Recognition of an S24/S26 family peptidase by a minibinder

An exposed β-strand offers backbone hydrogen bonds to almost any strand that lies beside it, so selective recognition must come from the surrounding side chains. At this site on an S24/S26 family peptidase, those side chains mixed hydrophobic surface with charge, and a 78-residue minibinder had to accommodate both.

Target sequence: MSLSQKIFTCIALAVFASSAATASHSASVKPVKWVRGIYVAETPAPKLIPENIVWSVAEAAAKAVKGTTLRGNGQSMQPLYQPGTVLVIAPSKFDDLKRGQTVVYYNSDSRPVAHVLVAKCKTGWRVAGLNNRAHDDEGVTSRNLFGVVIEAYQPINTTAVASAR

Starting binder: MSEEEREARRLMAETARRGLKSELEDDPEVFRLILQLGPGRYLVFEQQRNPEKPEEEYRRELREDMREVREIYDEAFA

In silico complex, binder last:
């Protein structure tokens, strides 16, 4: 892996999207027509980090687990993760997944989505964004799993406070 | 106000006393309750209204589920 490839991947985006970009790959885990369920999201609390160092802190944490950094975008994981939160994703085997973890998977459009594991099914996991009224119309399988969120860094603007110095 | 909504609001009040966030959505299409249990921990309950299901059955299921929500909530702070 060249240094230039590492540089290009440090700004990759994860989607905190409502689900359902397309339905063509959703057949592995059937969507629930009328949601009825209880789950507990148990995922890393966001740590507030000055914007100017957030990427270096996140990349160091990712390196420690041979993982990846992704920036979240969208509203689907509020109130837990705000848009712009930098996530550290560790590789994980499908069989090691636990209910309530926040995982990143590739949806049918090959876009990374960061959502919560709600329920285990025979062939995968049903997932949902914390802020969404509906669960995702596709599931997490061994084929589309990218990894588990192990750290989250919410950048904060300390320029106003620092400039007062 | 239904007993289920009353219980949800009691849980929200308990959550607020702990300095934690909660949200309740109760409308003709959904009953959804989110209760923060800790910095990265959220208890989430959702029951969508199935229009093919009698009102009495929906209310019974909601009562059953809210009892489970209360149990999980209390265990989280035990």

All structures and binding outcomes were computed, and none was tested by experiment. Initially, the binder's third strand and adjoining loop paired with the target backbone from V35 to T43. Acidic residues of its second helix surrounded target R36, while another acidic group met target R133. Each candidate was made from, and compared with, the incumbent, the best design so far.

1. Swapping in E25Y and D65Y gave a far weaker predicted binder. Binder Y25 packed against target R133 and hydrogen-bonded to target N131, and binder Y65 lay against target R36, but both original salt bridges were gone. The tyrosines apparently could not make up for the lost charges, although the pair did not reveal the cost of each.

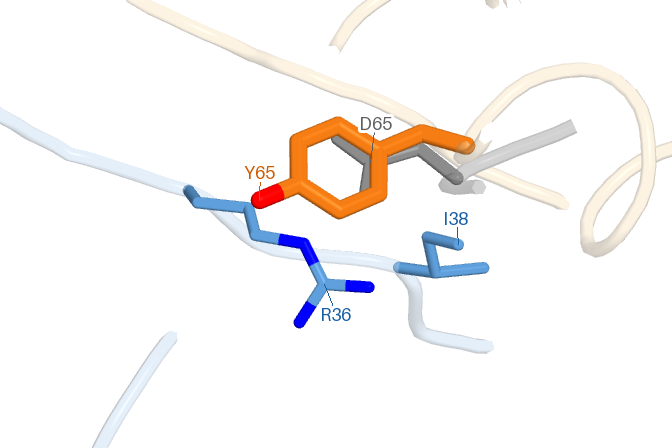
D65Y is shown with the old side chain in gray, the new one in orange, and target R36 and I38 in blue. Dashes in these pictures mark polar contacts in a single prediction; the text follows the consensus of the predictions, so the two can differ.

2. In mutant K21S, predicted target binding was enhanced. The lysine, on the first strand, had only grazed target P79, and serine made no lasting contact, so the contacts did not explain the gain. This candidate became the incumbent.

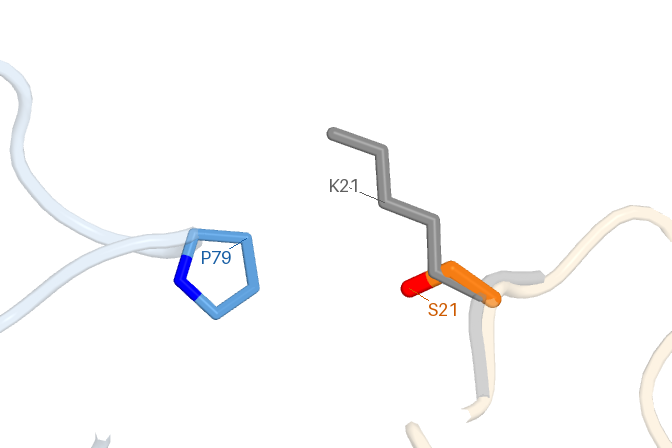
K21S is shown with target P79.

3. The P51D variant showed poorer modeled binding. The loop proline had rested against target W34, whereas aspartate merely brushed target K30, and binder Q48 lost its backbone pairing with target V35. Proline probably supplied both a nonpolar surface for the indole and rigidity near the end of the strand.

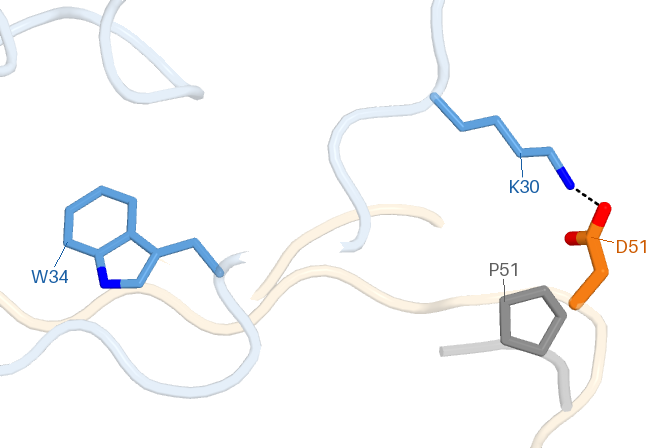
P51D is shown with target K30 and W34.

4. The Q47A/N50D variant's predicted affinity for the target decreased. Alanine gave up most of the glutamine's contact with target R36, which also lost its salt bridge to binder E64, while D50 still packed against target W34. The losses around the arginine offered a plausible cause, but neither mutation was tested alone.

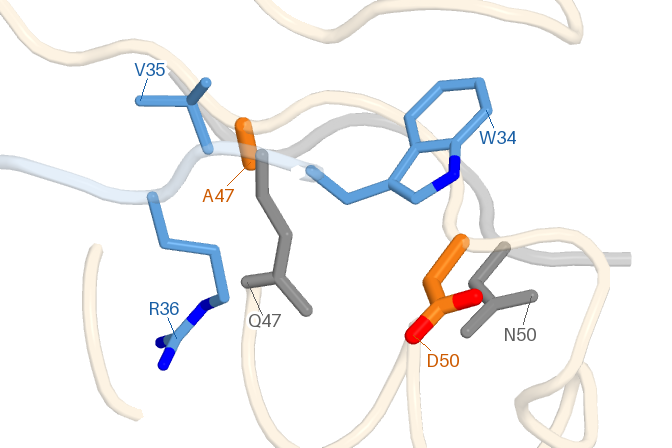
Q47A and N50D are shown with target W34, V35 and R36.

5. Scoring E25Y alone suggested much poorer binding. Tyrosine packed against target R133, as glutamate had, but could not form the salt bridge, and binder Q48 lost its hydrogen bond to that arginine's backbone. Charge therefore seemed to matter more than packing here, and this mutation could have accounted for much of the first candidate's loss.

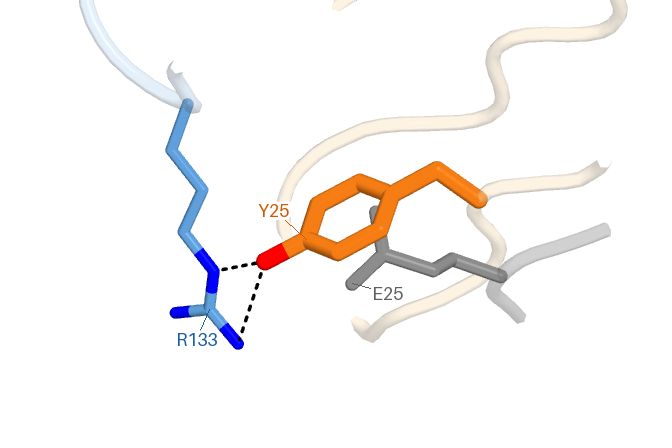
E25Y is shown with target R133.

6. With R32L swapped in, the binder was predicted to be far weaker. The second-strand arginine had donated hydrogen bonds to the backbone of target L130 and N132, which a leucine side chain cannot do. That loss was a likely cause, although the variant could not be placed reliably on the target.

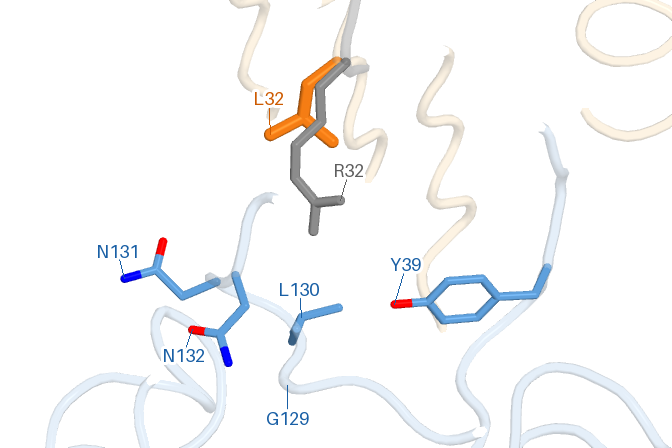
R32L is laid onto the incumbent's pose beside target L130, N131 and N132.

7. In mutant D27G, computed binding was greatly diminished. The aspartate's salt bridge to target R133 vanished, and glycine offered no steady contact in its place. Binder E25 also stopped packing against that arginine, and binder R32 lost its hydrogen bond to target N132. Lost charge and a more flexible strand may both have contributed.

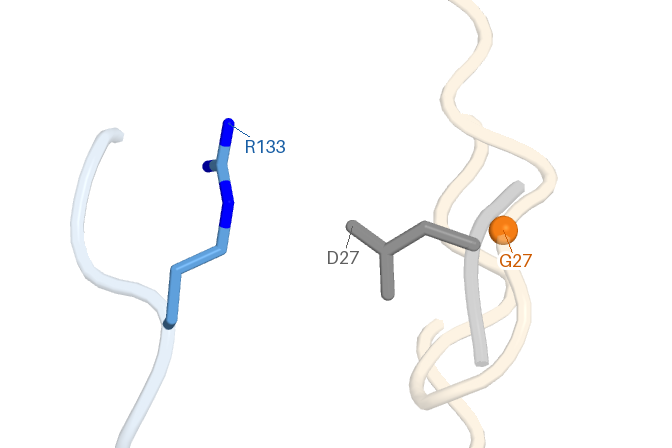
D27G is shown with target R133.

8. The I34M variant showed better predicted binding. Isoleucine, on the second strand, had scarcely reached target L130, but methionine packed against both that leucine and target P79. Its longer, unbranched side chain evidently suited this hydrophobic patch, and the mutation joined K21S in the incumbent.

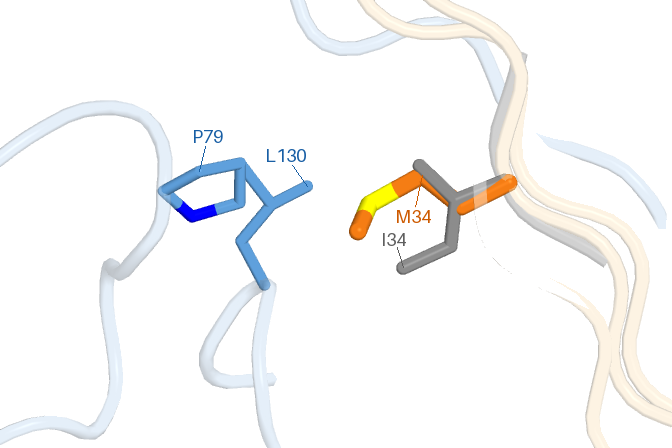
I34M is shown with target P79 and L130.

9. The R41M variant's expected affinity decreased sharply. The third-strand arginine had formed a salt bridge with target E42, and the variant yielded no trustworthy model of the complex. Methionine retains much of arginine's length, which pointed to the missing charge as the problem.

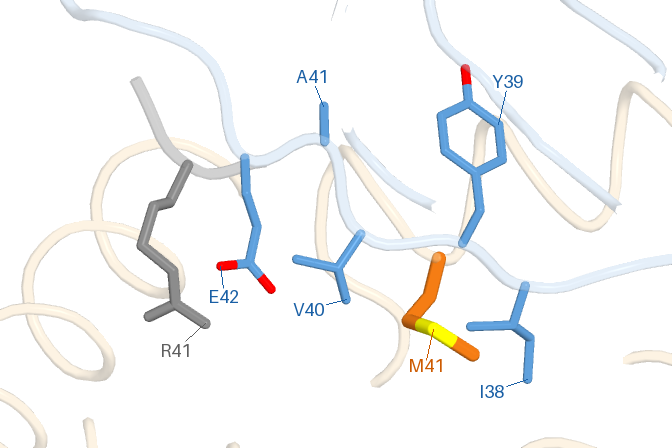
R41M is laid onto the incumbent's pose along target I38 to E42.

10. Scoring F45A suggested far poorer binding to the target. The phenylalanine had packed against target I38, and without it the binder's position became uncertain. Alanine was presumably too small to cover that hydrophobic side chain, and the ring may also have supported the binder's own fold.

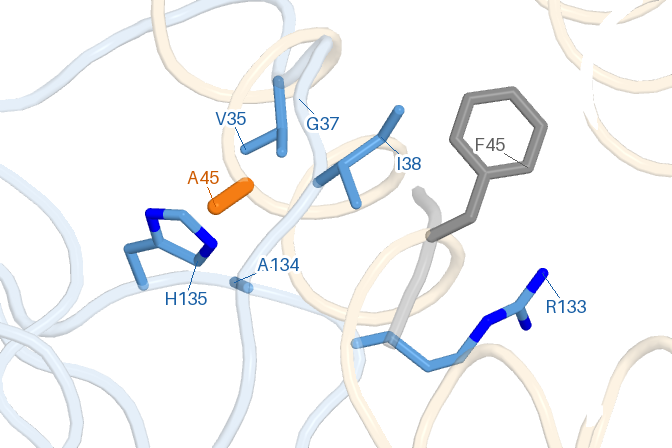
F45A is laid onto the incumbent's pose near target V35, G37 and I38.

11. Swapping in V30W and V44Y left a much weaker predicted binder. Binder V30 had packed against target R133, while binder V44 had met target Y39 through both backbone pairing and packing. Two large aromatic groups may have crowded the interface, but no dependable arrangement emerged, and neither could be singled out.

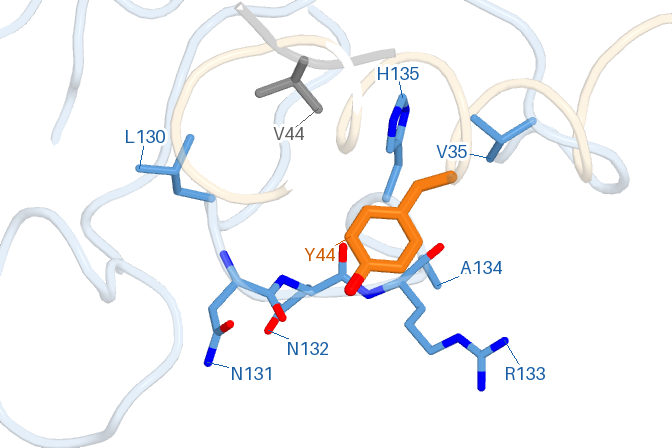
V44Y is laid onto the incumbent's pose near target V35 and L130 to H135.

12. In mutant Y42L/E61A, modeled binding was severely diminished. Leucine kept the backbone bond to target A41 and the packing against target P79 and L130, but no longer reached target L80. Alanine abandoned the salt bridge and packing with target R36, and binder Q48 lost its hydrogen bonds to target V35. Either mutation, or both, could have been responsible.

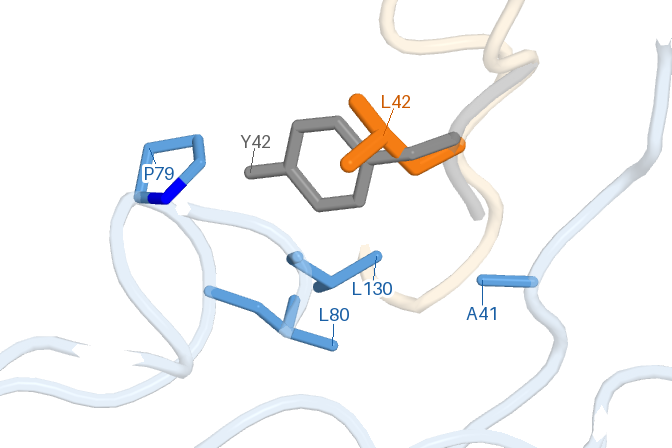
Y42L is shown with target A41, P79, L80 and L130.

13. The R32Q/E64P variant showed far poorer predicted binding. In the incumbent, R32 had hydrogen-bonded to the backbone of target L130, and E64 had formed a salt bridge with target R36. The variant's placement was too doubtful to assign new contacts. Glutamine may have been too short, and proline may have distorted the second helix, but their effects were not separated.

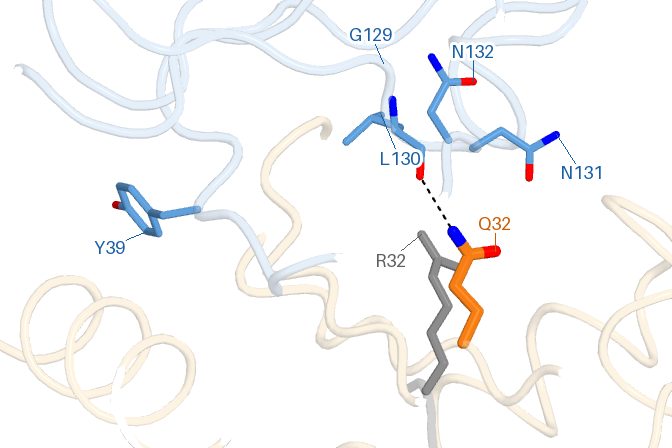
R32Q is shown with target Y39 and G129 to N132.

14. The M34Y variant's computed affinity fell steeply. Tyrosine still packed against target L130 and added a hydrogen bond to its backbone, but lost methionine's contact with target P79. Binder Y42 also ceased to pack against target L130. The rigid ring seemingly disturbed a shared hydrophobic patch, at a cost that the new bond did not repay.

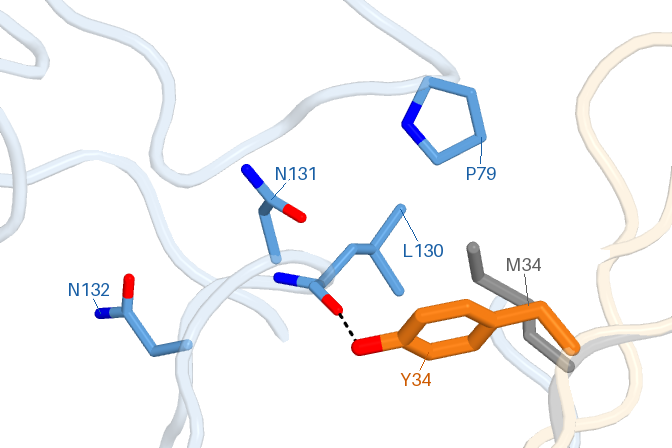
M34Y is shown with target P79, L130, N131 and N132.

15. Scoring E61D suggested essentially unchanged binding. Aspartate preserved both the packing and the salt bridge with target R36, implying that this helical position tolerated a shorter acid. With no clear gain on offer, the incumbent kept E61.

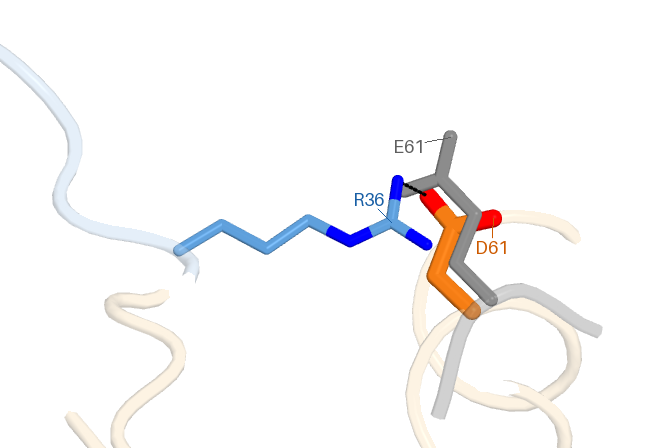
E61D is shown with target R36.

16. Swapping in E23Q and E46T produced a stronger predicted binder. Binder position 23 stayed peripheral, grazing target N131 and now target P79 as well. Threonine retained the backbone pairing with target G37 and packing against target V35, but lost glutamate's hydrogen bond to target H135. Target R133 gained packing from binder R32 and lost a hydrogen bond from binder Q48. Threonine's preference for β-strands may have helped, though these mixed changes established no cause. Both mutations entered the incumbent.

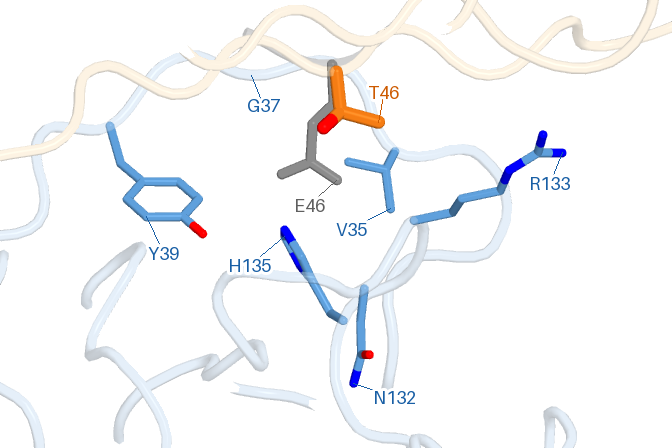
E46T is shown with target V35, G37, R133 and H135.

17. In mutant G40K, predicted binding was diminished. The backbone hydrogen bond to target T43 survived, and binder E29 gained a salt bridge to target R133, so the contacts did not account for the decline. The binder's loop may have favored a conformation more accessible to glycine, which was retained.

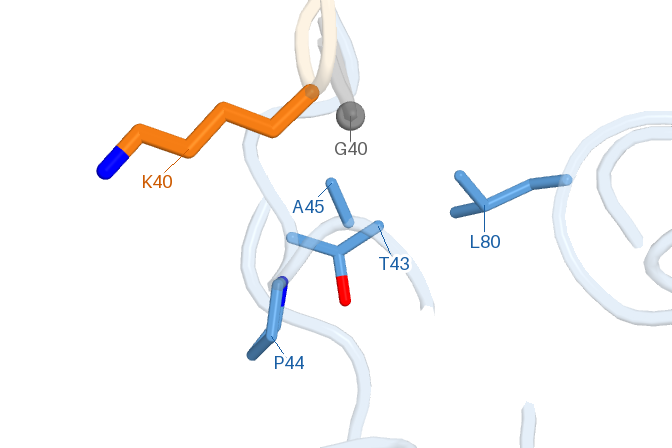
G40K is shown with target T43, P44, A45 and L80.

The best design was candidate 16, which carried K21S, E23Q, I34M and E46T. It was predicted to bind far better than the starting binder, and its interface was modeled with confidence.

Final binder: MSEEEREARRLMAETARRGLSSQLEDDPEVFRLMLQLGPGRYLVFTQQRNPEKPEEEYRRELREDMREVREIYDEAFA

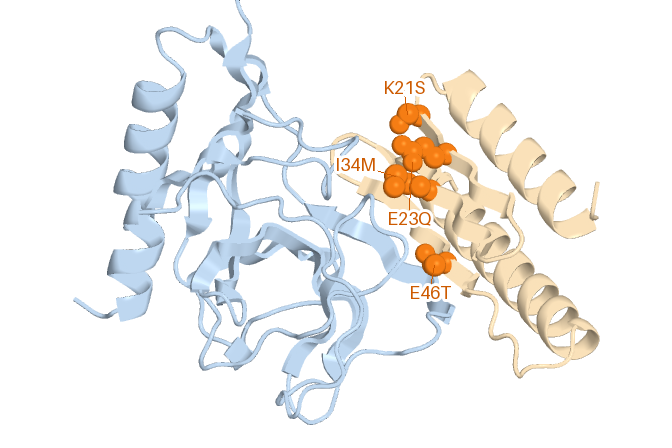
The final complex is shown with the target in pale blue, the binder in pale orange, and side chains that differ from the start as orange spheres.

Taken together, the predictions favored a binder that paired with the target backbone through positions 40, 42, 44, 46 and 48 and covered the neighboring nonpolar surfaces. They favored a large hydrophobic side chain, F45, against target I38, proline at 51 against target W34, and flexible M34 alongside aromatic Y42 over target P79 and L130. Glycine suited position 40, and threonine was compatible with position 46.

Around that core, the predictions favored complementary polar groups: acids at binder 25 and 27 for target R133, arginine at 41 for target E42, and arginine at 32 to donate hydrogen bonds to the target's loop backbone. Acids at binder 61, 64 and 65 met target R36, although their charges were removed only in double mutants, and either acid served at 61. The changes to avoid, by these predictions, were neutralizing the salt bridges, trimming the hydrophobic contacts, and introducing bulky aromatic groups at 34 or at 30 and 44 together.